The target was an MmcQ/YjbR family DNA-binding protein from Bacteroidota.

Target sequence: MWKKPPFGPDTLVFKIGGKIFLLVGLDQIDELRFNVKCNPERAIELREKYEHTVLPGYHMNKKHWNTIIANRELDDKKLEELILHSYSLIMESLPTKIKQEIKGGS

Starting nanobody, numbered sequentially along the chain: QVQLVESGGGLVQPGGSLRLSCAASGFTFFILAMYWVRQAPGKGPEWLSHMNIIGSNAKYTDSVKGRFTISRDNAKNTLYLQMNSLKPDDTAVYYCVALALGGGIRWYWGQGTQVTVSS

Here is the predicted structure of the unmutated complex.
Amino acid sequence: MWKKPPFGPDTLVFKIGGKIFLLVGLDQIDELRFNVKCNPERAIELREKYEHTVLPGYHMNKKHWNTIIANRELDDKKLEELILHSYSLIMESLPTKIKQEIKGGS
Amino acid sequence: QVQLVESGGGLVQPGGSLRLSCAASGFTFFILAMYWVRQAPGKGPEWLSHMNIIGSNAKYTDSVKGRFTISRDNAKNTLYLQMNSLKPDDTAVYYCVALALGGGIRWYWGQGTQVTVSS
């Protein structure tokens, strides 16, 4: 049984309101990696605490984005928290009209 | 505890249609994307389509565009593949695959369902 689909995009791009909040690299050498937006002060704290797992964002603004190596010491609850934090930051950054359409979608 | 169970396969004549289902259960964590992959006799596995669960955008390999449609019922946590205009070359075992959390980010595979397109 294959661990990875044999073909398909080598990066999954997740958007809300037209803006990226999560990128998942599927062509990484050994371990799956993903990019998430993060509060800048928290991003630095995470990189210091998890020096080999939380890295400056690859191909993204390094002040606001981290690259996470998913199959190391961070547990599923923490990984989920990082993804949801990014979602919230991007949601808050959207024009008010777009936010209302997403939240109030009848 | 994640389980993916495919159903809806069978024998169909060329030009016919089938709808595959994949029921996902046991989730206590995020599913990021779900995929359909097939393996025909004597061939390597082939990616057909996937859908990001957040954002709900779908992509297809060229050989099935316009004939197959991936969709999801969020309330039932079920992925579908509507297959139209089936050809003998579509004969394969069809697998549902999920990319999800679970001790990191992992691939989860169903057991597959057989589709046979033959006169």

All structures and outcomes below were computed from models of the interface, not measured.

## Candidate 1

Leu99Pro and Gly104Gln changed the binder's CDR3, where Leu99 grazed target Leu12, Val24, Leu26 and Leu32, and the Gly104 backbone hydrogen-bonded to target Asp76. Predicted affinity was much lower, and no reliable binding mode emerged. Either proline's rigidity or the loss of glycine's flexibility may have distorted the loop.

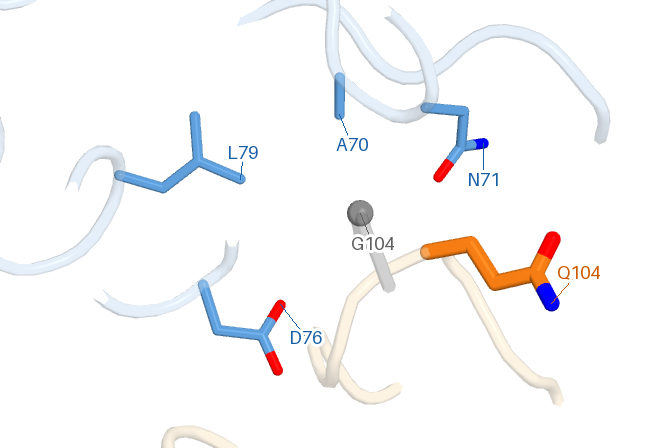
Gly104Gln beside target Asn71, Asp76 and Leu79, with the old side chain gray, the new one orange and target residues blue. Only one of the repeated predictions is pictured each time, with dashes for its possible hydrogen bonds; the description keeps to bonds found in a majority of the models.

## Candidate 2

Asn52Glu replaced a CDR2 residue that hydrogen-bonded to the target's Val13 backbone and touched Phe14. Leu101Arg replaced a CDR3 contact with target Leu79 and Glu80. The pair gave much lower predicted affinity and no dependable pose. Glutamate lacks asparagine's hydrogen-bond donor, and arginine may have suited Leu79 poorly despite the nearby acids.

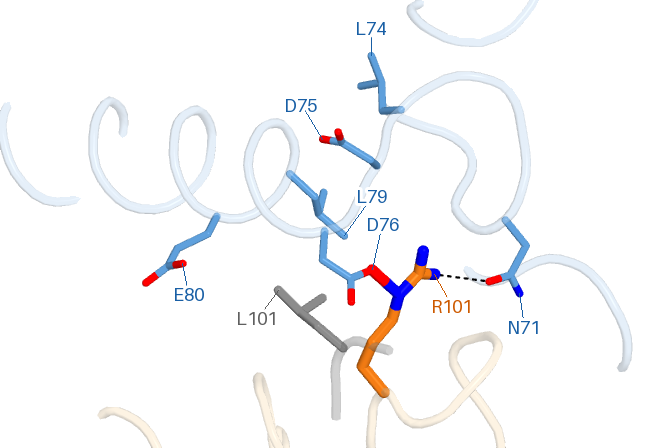
Leu101Arg near target Asp76, Leu79 and Glu80.

## Candidate 3

Phe29Tyr, in CDR1, came with Asn52Gln and Leu101Ile. Phe29 had no persistent contact, Asn52 met target Val13 and Phe14, and Leu101 lay against target Leu79 and Glu80. Predicted affinity was higher, and this became the parent sequence.

Tyr29 now rested on target Asp76, Lys77 and Glu80, Gln52 preserved the asparagine's contacts, and Ile101 added Asp76. Binder Phe30 gained a backbone hydrogen bond to Glu80, although binder Trp47 and His50 left target Pro9. Better coverage of the target helix probably helped, but no substitution was tested alone.

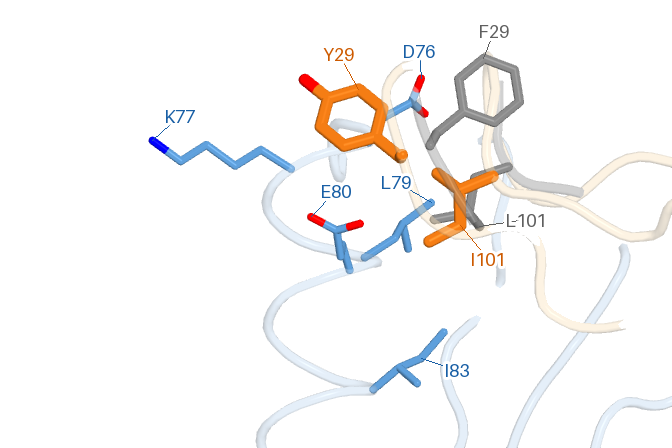
Leu101Ile and Phe29Tyr with target Asp76, Lys77, Leu79 and Glu80.

## Candidate 4

Trp107Phe shrank a CDR3 ring that sat against target Pro5 and Leu26. This raised predicted affinity and was carried forward. Phe107 touched target Phe7, Leu26 and Ile29, while binder Pro45, Trp47 and Trp109 picked up target Trp2, Pro9 and Phe7, respectively. The smaller ring seemed to fit this hydrophobic patch better.

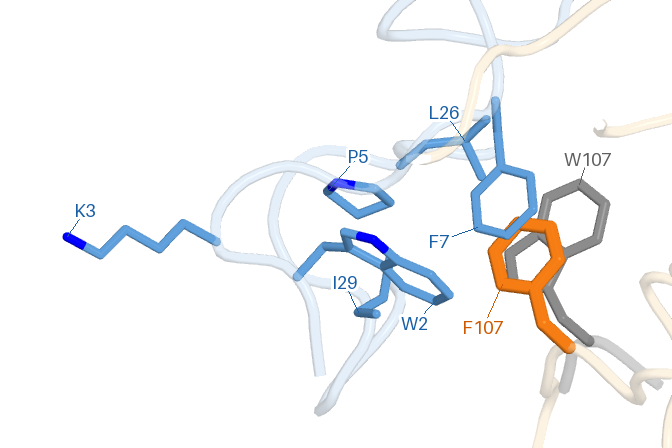
Trp107Phe among target Pro5, Phe7, Leu26 and Ile29.

## Candidate 5

Tyr29Glu put an acid where the binder's ring had covered target Asp76, Lys77 and Glu80. Predicted affinity fell sharply. Glu29 found no lasting partner, the pose shifted, and binder Phe30 lost its hydrogen bond to Glu80. Losing the ring's packing probably mattered, perhaps compounded by repulsion from the target's acids.

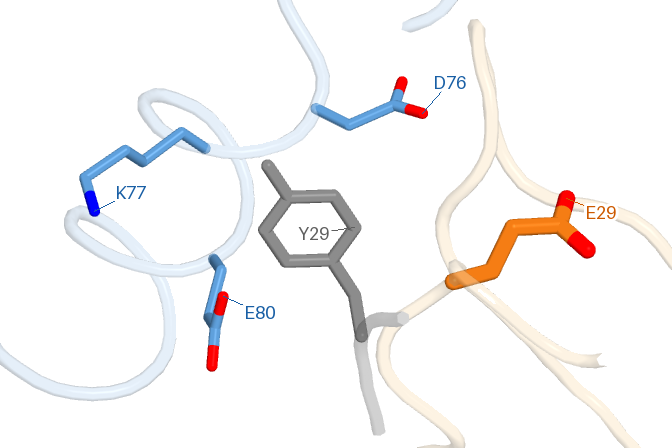
Tyr29Glu beside target Asp76, Lys77 and Glu80.

## Candidate 6

Leu99Val shortened the binder side chain that brushed target Leu12, Val24, Leu26 and Leu32. The model predicted much lower affinity. Val99 did pack against Leu12, but binder His50 lost that contact, Tyr35 left target Phe7, and Gln52 lost its hydrogen bond to target Val13. Leucine may have been holding its neighbors in position.

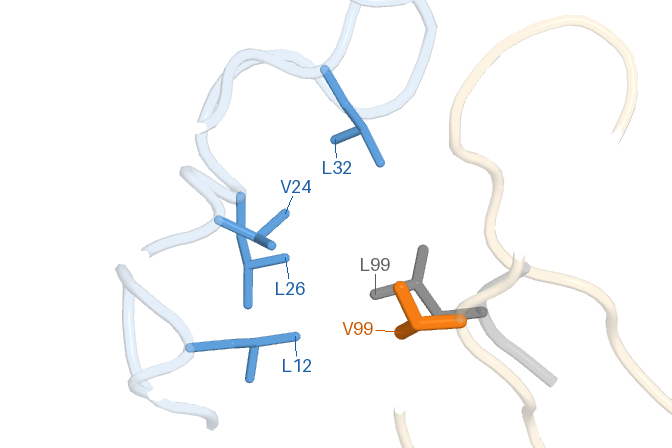
Leu99Val facing target Leu12, Val24, Leu26 and Leu32.

## Candidate 7

Ile54Leu altered a CDR2 contact with target Phe21 and Tyr87, while Gly103Val replaced a CDR3 glycine whose backbone bonded to target Asp76. Predicted affinity was far lower, with no trustworthy pose. A branched side chain could have strained the glycine-rich turn, though its effect could not be separated from that of Ile54Leu.

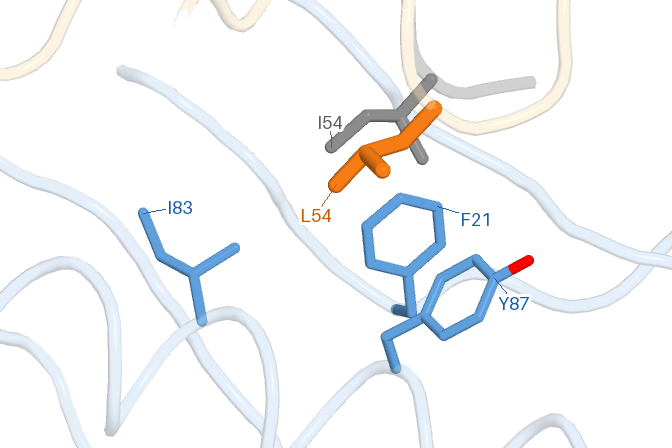
Ile54Leu near target Phe21, Ile83 and Tyr87.

## Candidate 8

Tyr29Pro, Ile101Leu and Phe107Trp were combined. Tyr29 and Ile101 had covered the target helix around Asp76 and Glu80, and Phe107 touched target Phe7, Leu26 and Ile29. Affinity was predicted to be much lower.

Pro29 only skimmed Glu80, and Leu101 lost Asp76. Trp107 moved toward target Lys3, Lys4 and Pro5, hydrogen-bonding to the Lys3 backbone. That bond apparently could not offset the packing lost on the helix and Phe7.

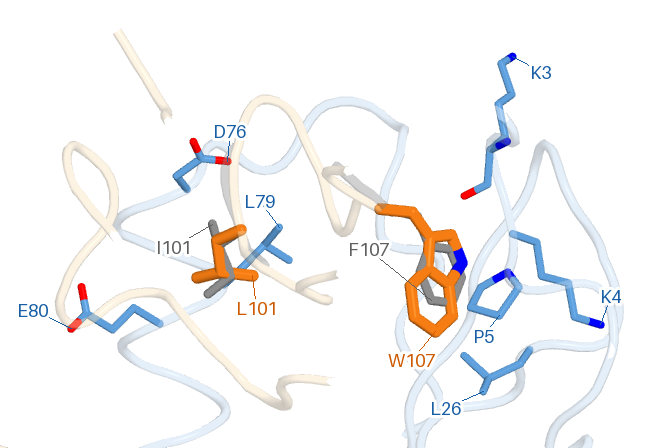
Phe107Trp and Ile101Leu with target Lys3, Pro5, Leu26, Leu79 and Glu80.

## Candidate 9

Tyr29Leu, Gln52Asn and Phe107Trp changed the binder's contacts with the Asp76 helix, the Val13 strand and the Phe7 patch, respectively. Predicted affinity dropped steeply. Asn52 kept glutamine's contacts, but Leu29 made no steady contact, Trp107 missed target Ile29, and binder Phe30 lost its bond to target Glu80. Positions 29 and 107 therefore looked the likelier causes.

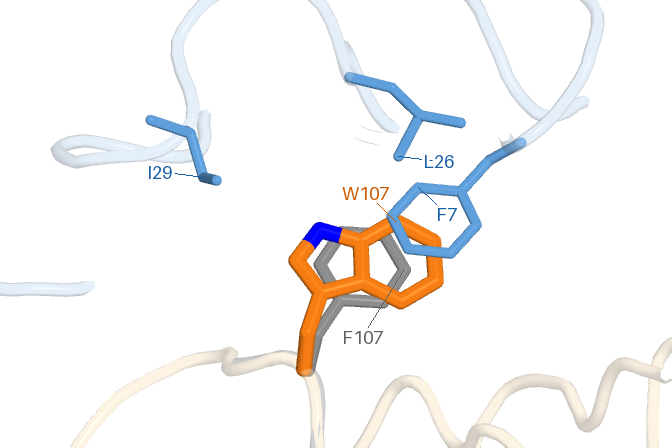
Phe107Trp beside target Phe7, Leu26 and Ile29.

## Candidate 10

His50Tyr enlarged a CDR2 residue touching target Pro9 and Leu12. It came with Leu99Gly, at the light contact near target Leu12, and Ile101Glu, facing target Asp76, Leu79 and Glu80. Much lower predicted affinity followed, and the complex could not be placed confidently. Glu101 would have faced like charges and Gly99 could have left a cavity, but neither was isolated.

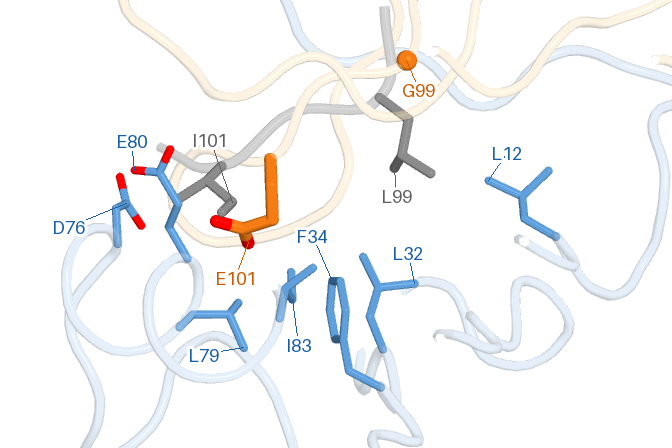
Ile101Glu and Leu99Gly near target Leu12, Leu32, Asp76, Leu79 and Glu80.

## Candidate 11

Gly102Ser added a small side chain where CDR3 just brushed target Asp76. Predicted affinity was much lower. Ser102 made the same faint contact, and binder Phe30 lost its hydrogen bond to target Glu80. The contacts hardly explained so large a drop; the loop may need glycine's backbone freedom.

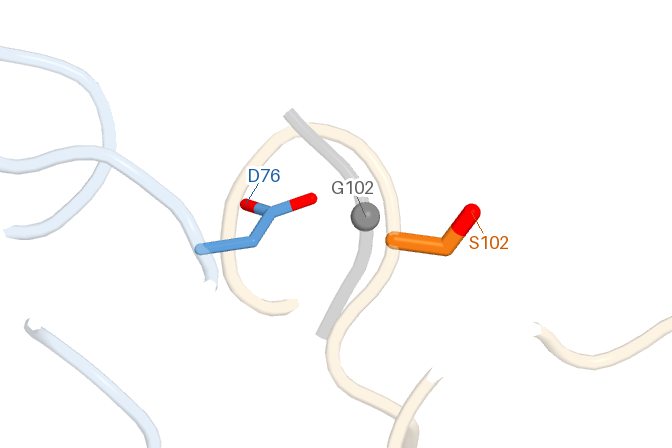
Gly102Ser next to target Asp76.

## Candidate 12

Ile101Leu, Ile105Val and Arg106Phe all lay in CDR3. Ile101 touched the Asp76 helix, Ile105 packed against target Leu32, Phe34 and Ala70 with a backbone bond to Asn71, and Arg106 grazed target Leu32. Together they lowered predicted affinity greatly.

Val105 disengaged, Phe106 took over target Leu32, Ala70 and Asn71, and Leu101 traded Asp76 for Phe34. The pose shifted and binder Tyr29 came off the helix, suggesting that the rearranged loop cost contacts elsewhere.

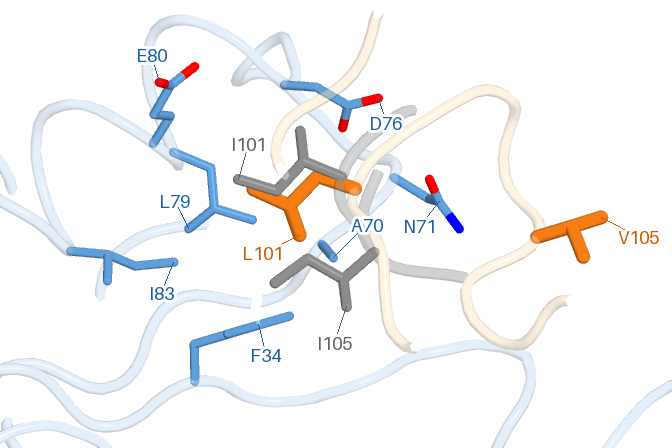
Ile101Leu and Ile105Val with target Phe34, Ala70, Asn71, Leu79 and Glu80.

## Candidate 13

Phe30Tyr added a hydroxyl to the CDR1 ring against target Glu80, Ile83 and Leu84. Alongside it, Leu99Ile reshaped the light contact near target Leu12, and Gly104Phe replaced a glycine bonded to target Asp76. Predicted affinity was far below the parent's, with no credible pose. Crowding at position 104 was one plausible cause among the three.

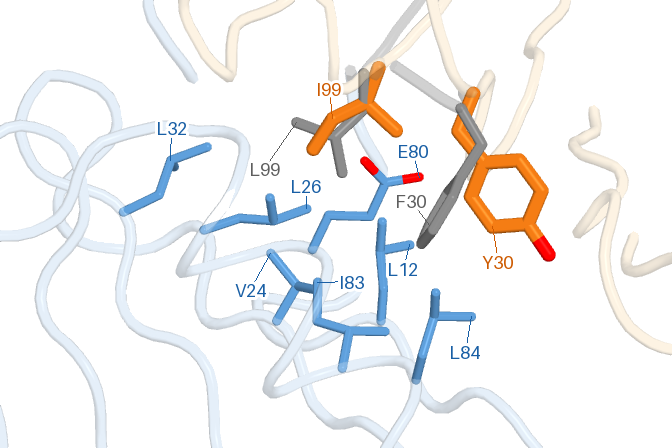
Phe30Tyr and Leu99Ile near target Leu12, Val24, Glu80, Ile83 and Leu84.

## Candidate 14

His50Asn removed the binder ring resting on target Pro9 and Leu12. The result was much lower predicted affinity. Asn50 held no stable contact, and binder Phe30, Tyr35 and Pro45 lost interactions with target Glu80, Phe7 and Trp2, respectively. Asparagine was probably too small to fill the site.

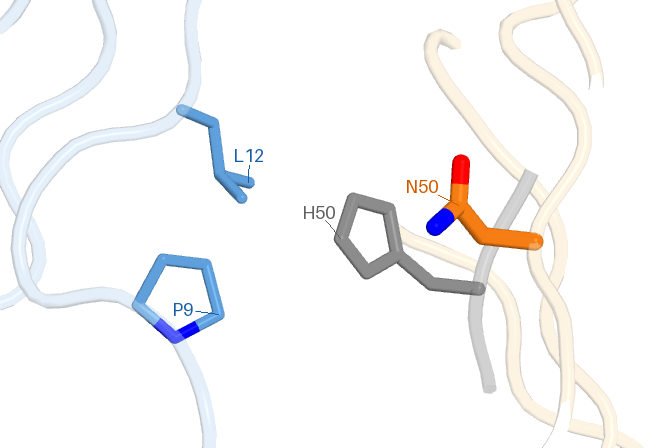
His50Asn beside target Pro9 and Leu12.

## Candidate 15

Phe30Leu changed the CDR1 residue against target Glu80, Ile83 and Leu84, and Val97Leu lengthened a CDR3 residue touching target Phe7. Predicted affinity rose, making this the parent sequence. Both leucines kept the same partners, including the backbone bond to Glu80, while binder Trp109 lost Phe7. A snugger fit was possible, but the contacts did not explain the gain or show which substitution supplied it.

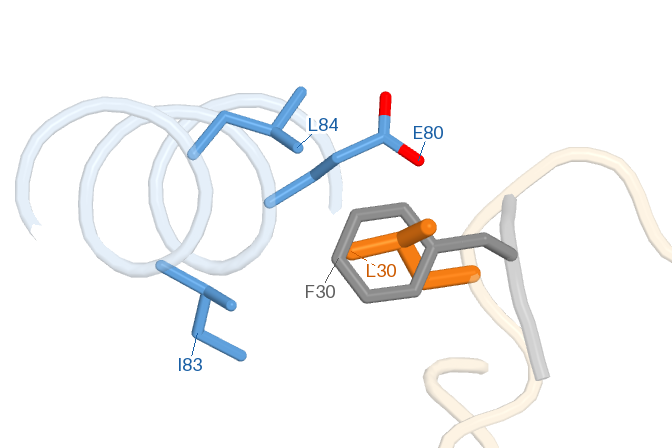
Phe30Leu against target Glu80, Ile83 and Leu84.

## Candidate 16

Phe107Trp alone enlarged the binder ring contacting target Phe7, Leu26 and Ile29. Predicted affinity was lower. Trp107 kept Phe7 and Leu26 but exchanged Ile29 for Pro5, supporting the inference that phenylalanine fitted this patch better.

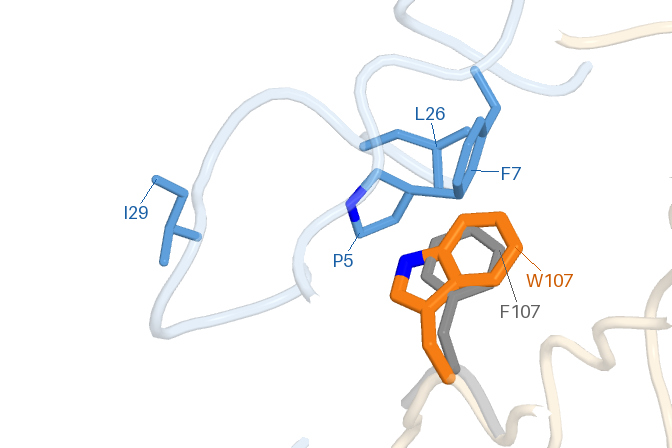
Phe107Trp among target Pro5, Phe7, Leu26 and Ile29.

## What the predictions favored

Candidate 15 was best overall, with a confidently modelled interface and much higher predicted affinity than the start. It carried Phe29Tyr, Phe30Leu, Asn52Gln, Val97Leu, Leu101Ile and Trp107Phe.

Its sequence: QVQLVESGGGLVQPGGSLRLSCAASGFTYLILAMYWVRQAPGKGPEWLSHMQIIGSNAKYTDSVKGRFTISRDNAKNTLYLQMNSLKPDDTAVYYCLALAIGGGIRFYWGQGTQVTVSS

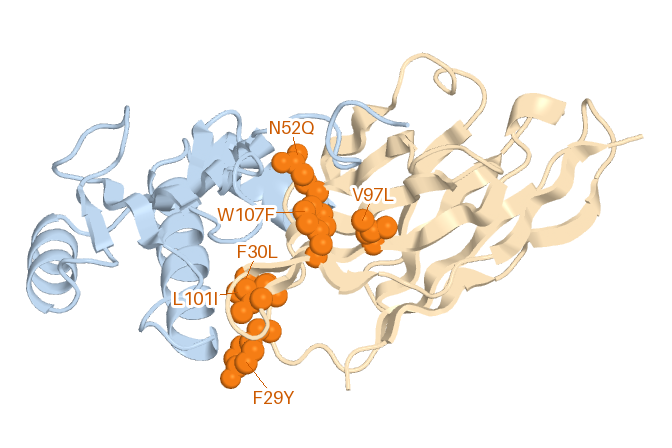
The whole complex, with the target pale blue, the binder pale orange and side chains that differ from the start as orange spheres.

On the target helix from Asp76 to Leu84, the predictions favored uncharged packing from binder Tyr29, Leu30 and Ile101, with backbone hydrogen bonds from Leu30, Gly103 and Gly104. Around target Phe7, they favored hydrophobic residues, including binder Tyr35, Trp47, Leu97 and especially phenylalanine over tryptophan at 107.

Elsewhere, the preferred binder had the His50 ring on target Pro9 and Leu12, an amide at 52 for the target's Val13 backbone, Ile54 against target Phe21 and Tyr87, and Ile105 against target Leu32, Phe34 and Ala70.

The predictions argued against putting charges at binder positions 29, 52 or 101, shrinking His50, or replacing Leu99 or glycines 102 to 104. That evidence was clearest for positions 29, 50, 99 and 102, where substitutions were tested alone.